We started from a 121-residue nanobody set against a MORN repeat protein from Taibaiella.

Target sequence: MGWNSIKYLLLLATLSGCLVALGQTKKTKPVKKEPEDSLNRTDERKQKQGTWFYRHEALRGEPAYSEFGNYKDDRKTGRWIKLDGENRLVSIENFSRGVLNGESQYYEEGKLTCIGTYRGLNPDNKVDSIWVTDPLSDQEVMVVVPSERGTMKHGLWRYYDARTGQLTREEEYQVDDLIFKKDFQYVTHTDSLRLKQRIDNMPHNRKTKSPERKVKSNIY

Starting nanobody: QVQLQESGGGLVQAGGSLRLSCAASRSLINADFMNWYRQPPGMQRELVATITSKGLTSYADSVKGRFTISRDRARNTVYLQMNSLKPEDTGVYYCNALLINLALPTVSNYWGQGTQVTVSS

Numbering runs sequentially along each chain, without an antibody scheme. Structures and outcomes alike were computed, not measured, with each change judged by its predicted interface.

The nanobody sat across a set of target strands and their neighbouring loops. Its F33, in CDR1, rested on target F53 and F68, and framework L47 lay against target R55. In CDR2, T52, L56 and S58 gathered around target L39. CDR3 spread I100, L102, P105 and V107 over target F68, R79, I81, L83, L89 and I92, while its L98 and N109 met target N87. Each new design was made from the best so far, the template, and compared with it.

## Design 1: CDR2 and CDR3

With L56->M, L98->V and I100->Y, the design ranked far worse. In the template, these positions had touched the target's D37 to L39 stretch, N87 and F68, respectively. The variant could not be placed reliably, so we could not tell whether the flexible methionine, shorter valine or bulky tyrosine was responsible.

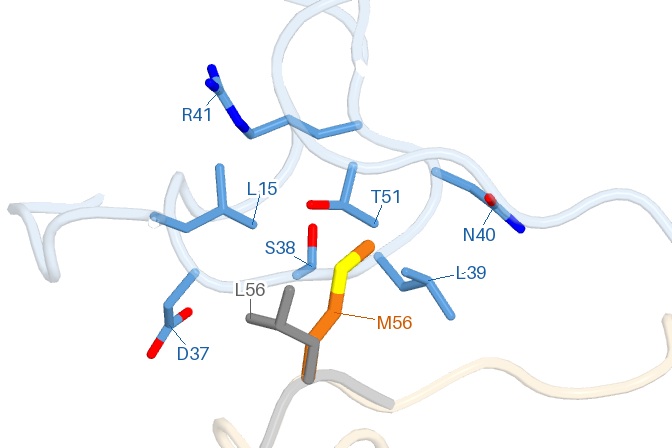
L56->M near target D37, S38 and L39, with the variant laid onto the earlier pose, the old side chain gray, the new one orange and target residues blue. These views use one predicted model apiece and draw its polar contacts as dashes; the text follows the consensus of the predictions, so the two can differ.

## Design 2: smaller side chains in CDR3

After I100->V, L104->S and P105->G, the modelled interface deteriorated. V100 kept target F68 and added I81, and position 104 had no consistent contact either way. Proline had rested on target L89 and I92, which glycine only grazed. Losing that nonpolar ring, and its restraint on the loop, was a plausible cost.

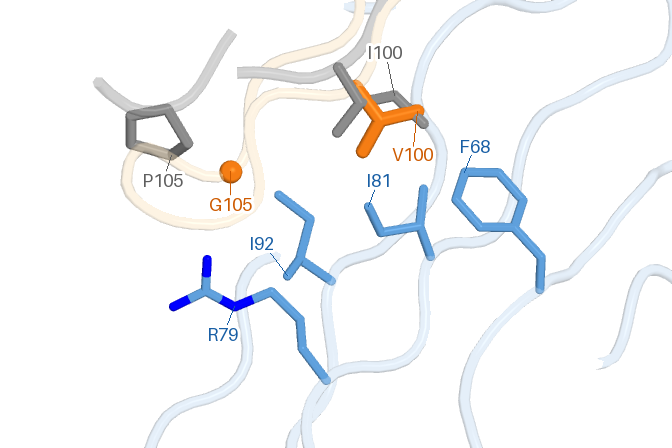
P105->G and I100->V near target F68, R79, I81 and I92, with the old binder laid onto the new pose.

## Design 3: CDR1 and the base of CDR3

The combination F33->N, N96->T and L98->I ranked far worse. F33 had lain against target F53 and F68, while L98 touched target N87 and N96 brushed it. No trustworthy arrangement emerged. A small polar amide seemed a poor partner for aromatic rings, but the other changes could also have contributed.

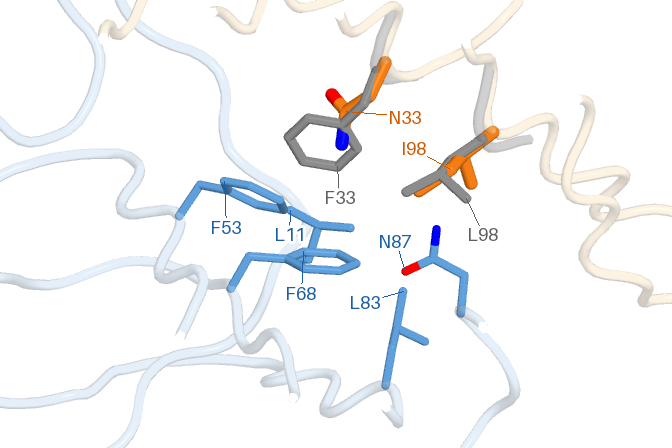
F33->N and L98->I near target F53, F68, L83 and N87, with the variant laid onto the earlier pose.

## Design 4: positions 54, 56 and 105

K54->G, L56->P and P105->R gave a design that ranked worse. K54 had no regular partner, but L56 had covered target D37 to L39, and P105 had met target L89 and I92. The new placement was uncertain. Proline may have distorted CDR2, or arginine's charge may have suited those nonpolar target residues badly.

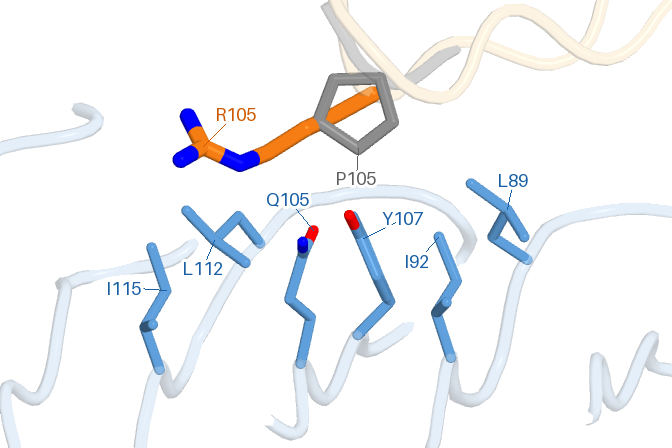
P105->R with target L89, I92, Q105 and Y107.

## Design 5: a ring at 52

The modelled interface deteriorated with T52->F alone. Threonine had nestled against target L39, whereas phenylalanine found no lasting contact and the nanobody moved. The ring was probably too large for this spot.

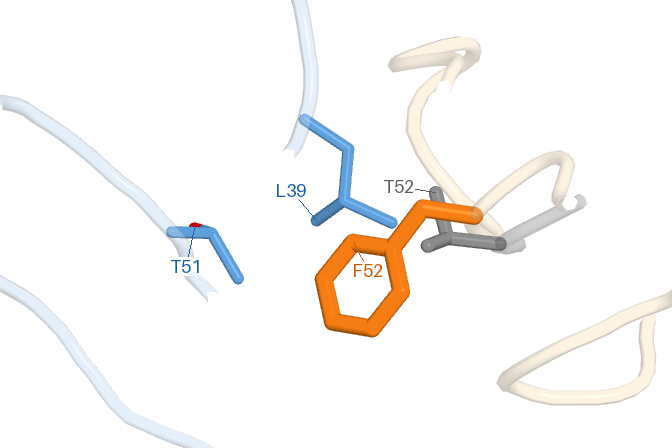
T52->F with target L39 and T51.

## Design 6: valine in CDR1

On its own, F33->V ranked worse. Valine lost the contacts with target F53 and F68, and the nanobody settled differently. Since valine is also nonpolar, the position appeared to need the reach and flat face of an aromatic ring.

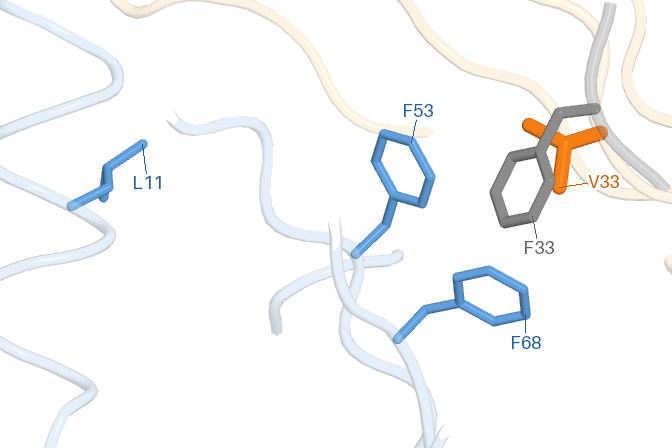
F33->V with target F53 and F68.

## Design 7: methionine in CDR3

L102->M left the ranking about the same, and the template stayed. Methionine lay against target R79 and I81, just as leucine had. Either side chain could apparently cover the isoleucine and the arginine's hydrocarbon stem.

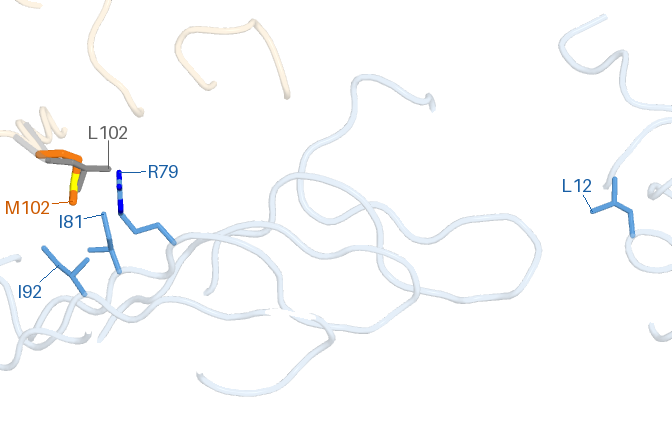
L102->M with target R79, I81 and I92.

## Design 8: valine at 52

With T52->V, the design ranked worse. Both residues touched target L39, so the contacts did not explain the result. Valine has nearly threonine's shape, with a methyl replacing the hydroxyl. That hydroxyl may have supported the loop or faced water.

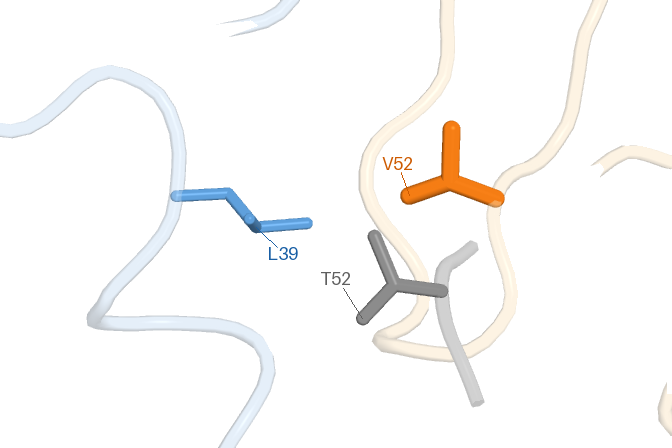
T52->V beside target L39.

## Design 9: positions 52, 56 and 96

T52->H, L56->I and N96->Y together ranked far worse. T52 and L56 had shared target L39, and N96 had sat at the edge of target N87. The variant had no dependable placement. Histidine may have crowded position 52, as suspected for phenylalanine, though we could not separate that from the other changes.

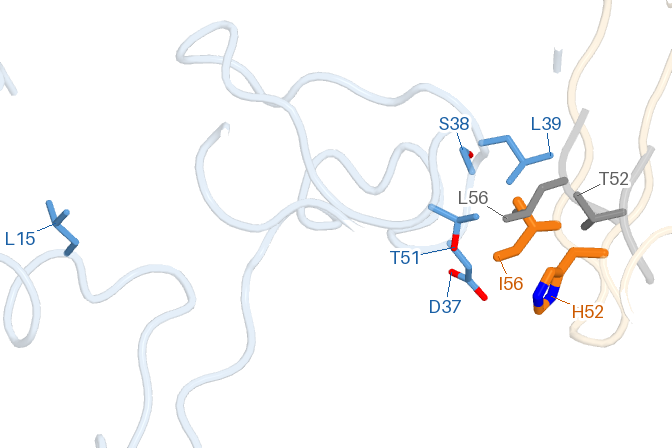
L56->I and T52->H with target D37, S38, L39 and T51.

## Design 10: positions 58, 101 and 105

With S58->A, N101->L and P105->W, the modelled interface improved, and this design became the template. A58 kept serine's contact with target L39, and position 101 still had no regular partner.

The nanobody repositioned, and the clearest difference was at 105. Where proline had touched target L89 and I92, tryptophan lay on target I92 and Q105, with a backbone hydrogen bond to target Y107. Its broad ring could plausibly cover more of the strands, although it was never tested alone.

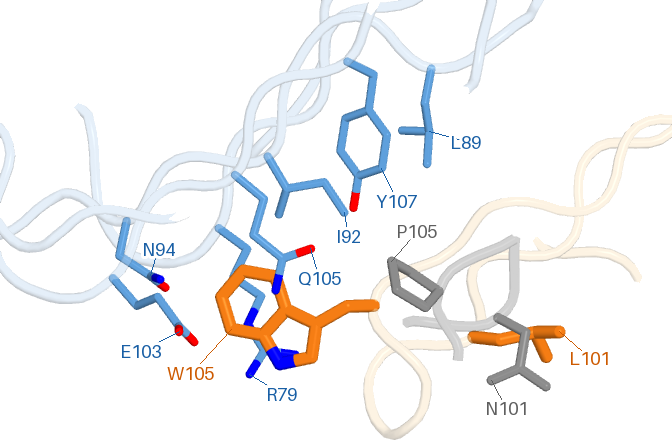
P105->W and N101->L with target L89, I92, Q105 and Y107.

## Design 11: positions 56, 106 and 109

The design carrying L56->I, T106->I and N109->R ranked far worse. L56 had covered target D37 to L39, and T106 had skimmed target L89. N109 had touched target N87 and hydrogen bonded to the backbone of target E86. The variant's placement was unreliable. Arginine may have been too long for that close polar fit, or isoleucine's branching awkward at 56.

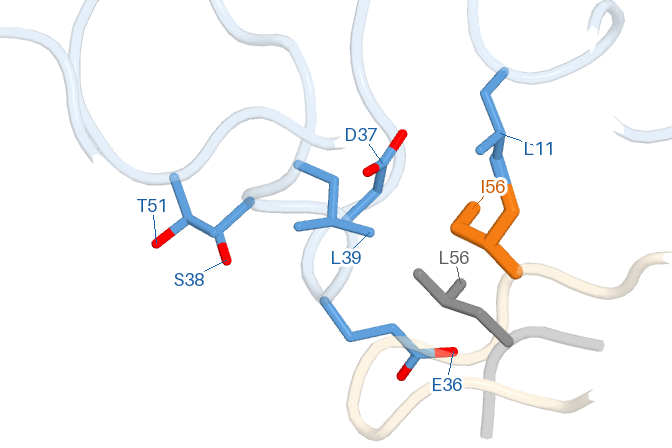
L56->I with target D37, S38 and L39.

## Design 12: positions 57, 100 and 106

T57->M, I100->V and T106->S ranked better, and all were carried forward. Locally, little was gained. M57 only brushed target L39, losing a hydrogen bond between the backbones. V100 stayed on target F68, and S106 lightly touched target L89 and I92.

The nanobody shifted, however. Its Y37 now met target R55, its W111 reached target N87, and its N109 hydrogen bonded to the backbone of N87. The benefit may have come from this new seating, which no single change could be credited with.

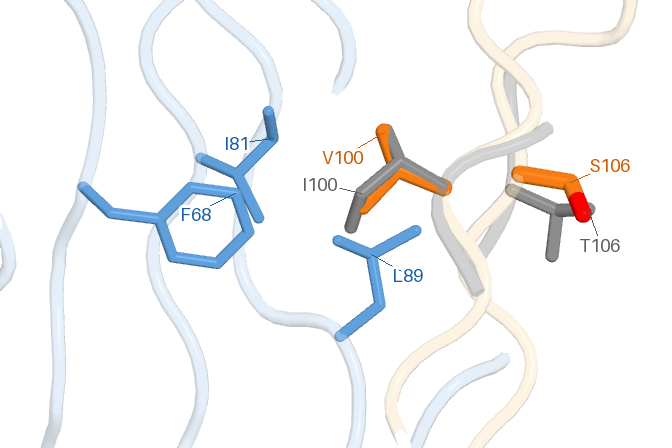
I100->V and T106->S with target F68, I81 and L89.

## Design 13: position 101

The modelled interface improved with L101->N, which restored the starting residue and gave us a new template. Neither side chain held a target contact, but neighbouring V100 gained target I81. The effect was presumably indirect, with asparagine better suited to water exposure or the loop's shape. This also suggested that leucine had been a passenger in design 10.

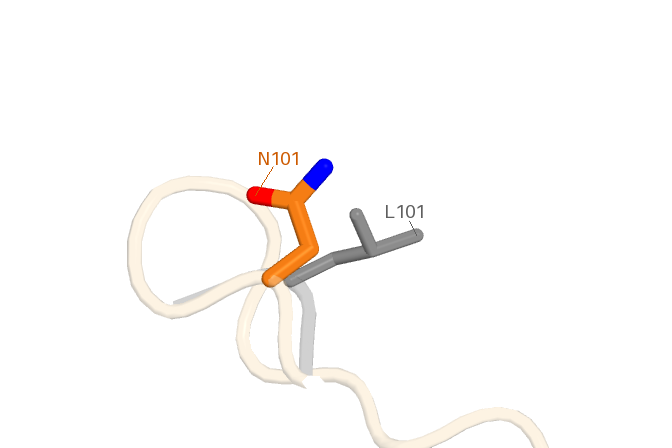
L101->N, with no target residue close enough to be drawn.

## Design 14: positions 33, 105 and 106

After F33->Y, W105->N and S106->L, the design ranked about the same and was not kept. Y33 preserved the aromatic contacts with target F53 and F68. W105 had by now spanned target R79, I92, E103 and Q105 and bonded to Y107, but asparagine kept only I92. L106 lost serine's faint touch on that residue.

Elsewhere, binder N109 and W111 let go of target E86, while L102 gained target I81 and I92. That nonpolar contact may have offset the losses, and tryptophan was evidently dispensable in this combination.

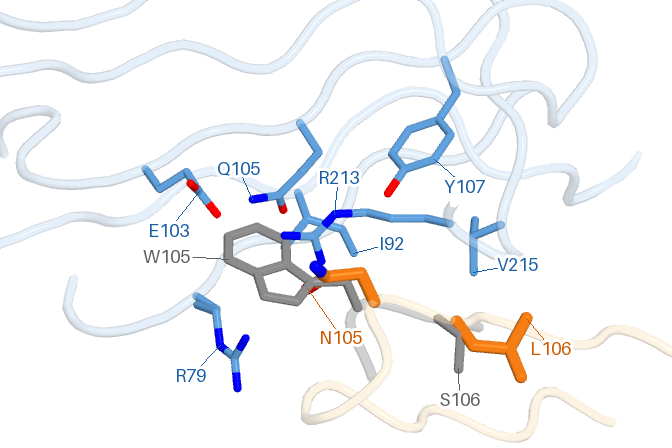
W105->N and S106->L with target R79, I92, E103, Q105 and Y107.

## Design 15: positions 55, 57 and 98

G55->K, M57->W and L98->M made the modelled interface deteriorate sharply. K55 grazed target D37, which glycine had not, and W57 met target S38 and regained the backbone bond with L39. M98 kept target L83 but traded N87 for F68.

The nanobody moved, and target E86 lost its salt bridge with binder R45 and its backbone hydrogen bonds with binder N109 and W111. The local gains seemingly could not pay for releasing that loop.

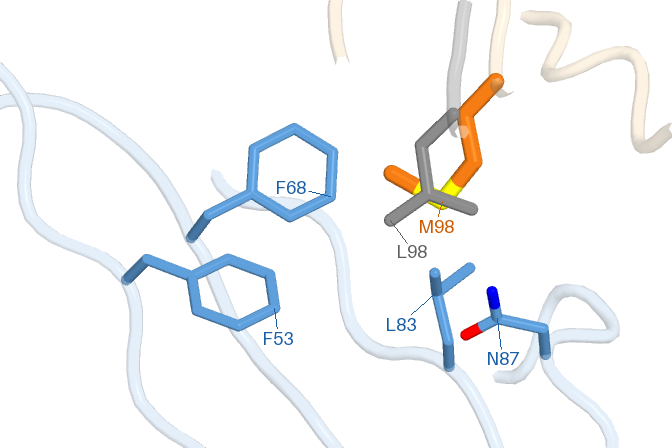
L98->M with target F53, F68, L83 and N87.

## Design 16: positions 56, 102 and 105

With L56->R, L102->A and W105->L, the design ranked far worse. R56 kept leucine's partners and added target P35. L102 had lain on target R79 with a backbone hydrogen bond, whereas alanine scarcely reached it. L105 retained target R79 and Q105 but lost I92, E103 and the bond to Y107.

New contacts with target I219 and Y220 did not rescue it. Shrinking 102 and 105 together may have left too little covering the strands, though arginine could share the blame.

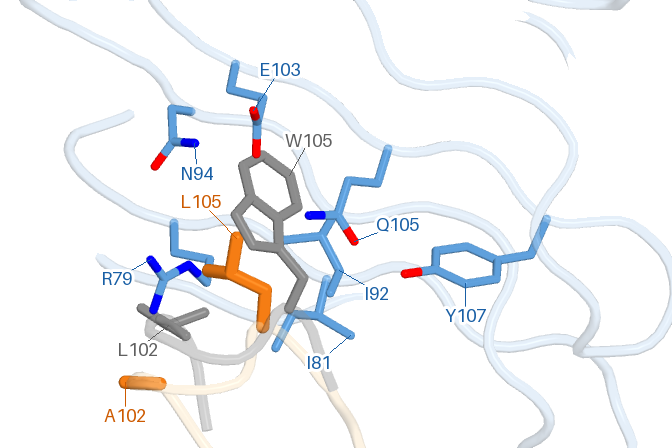
W105->L and L102->A with target R79, I81, I92, E103, Q105 and Y107.

## Design 17: position 55

G55->R left the ranking essentially unchanged, and the template stayed. Neither residue engaged the target consistently. Room for a long, charged side chain here suggested that the lysine at 55 was not the main trouble in design 15.

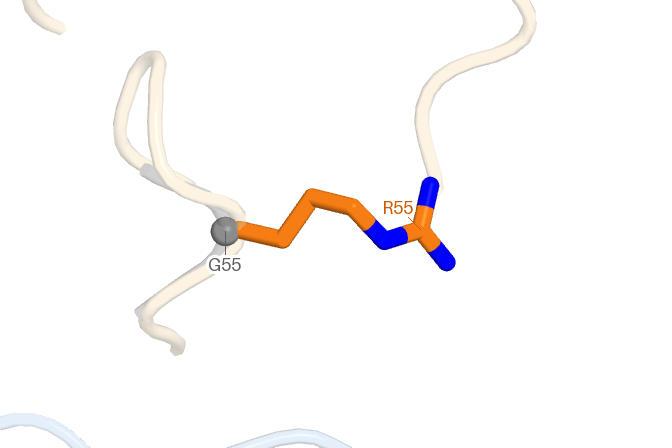
Binder G55->R, with no target residue close enough to be drawn.

## What the target wanted

The best overall was design 13, which ranked far better than the start and had a confidently predicted interface. It carried T57->M, S58->A, I100->V, P105->W and T106->S.

Final nanobody: QVQLQESGGGLVQAGGSLRLSCAASRSLINADFMNWYRQPPGMQRELVATITSKGLMAYADSVKGRFTISRDRARNTVYLQMNSLKPEDTGVYYCNALLVNLALWSVSNYWGQGTQVTVSS

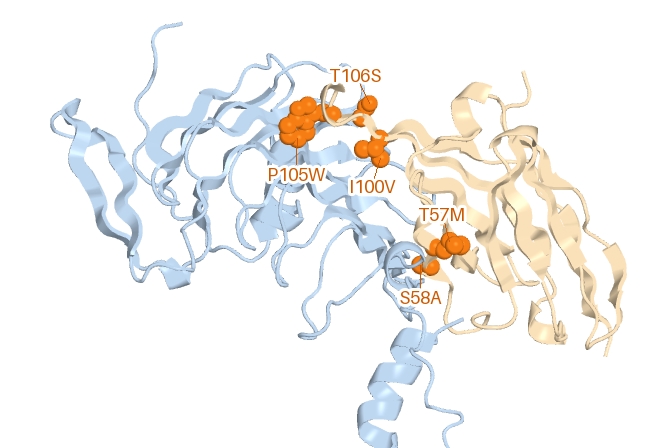
The whole final complex, with the target pale blue, the binder pale orange and side chains that differ from the start as orange spheres.

On the target's strands, the predictions favored an aromatic residue at binder 33 against F53 and F68, and compact nonpolar side chains at 98, 100 and 107 over F68, I81, L83 and L89. Leucine or methionine suited 102, beside target R79. Tryptophan at 105 reached broadly across target I92 and Q105, though one combination managed without it.

Around target L39, the favored design held threonine at 52, leucine at 56 and alanine at 58. Every design replacing L56 ranked worse, always alongside other changes. At target E86 and N87, it offered a salt bridge from binder R45 and hydrogen bonds from Y37, N96, N109 and W111. Away from the contacts, asparagine was preferred to leucine at 101.

The predictions argued against a small residue at 33 and against phenylalanine or valine at 52. Less directly, they discouraged trimming 102 and 105 together, or loosening the hold on target E86 without a compensating gain elsewhere.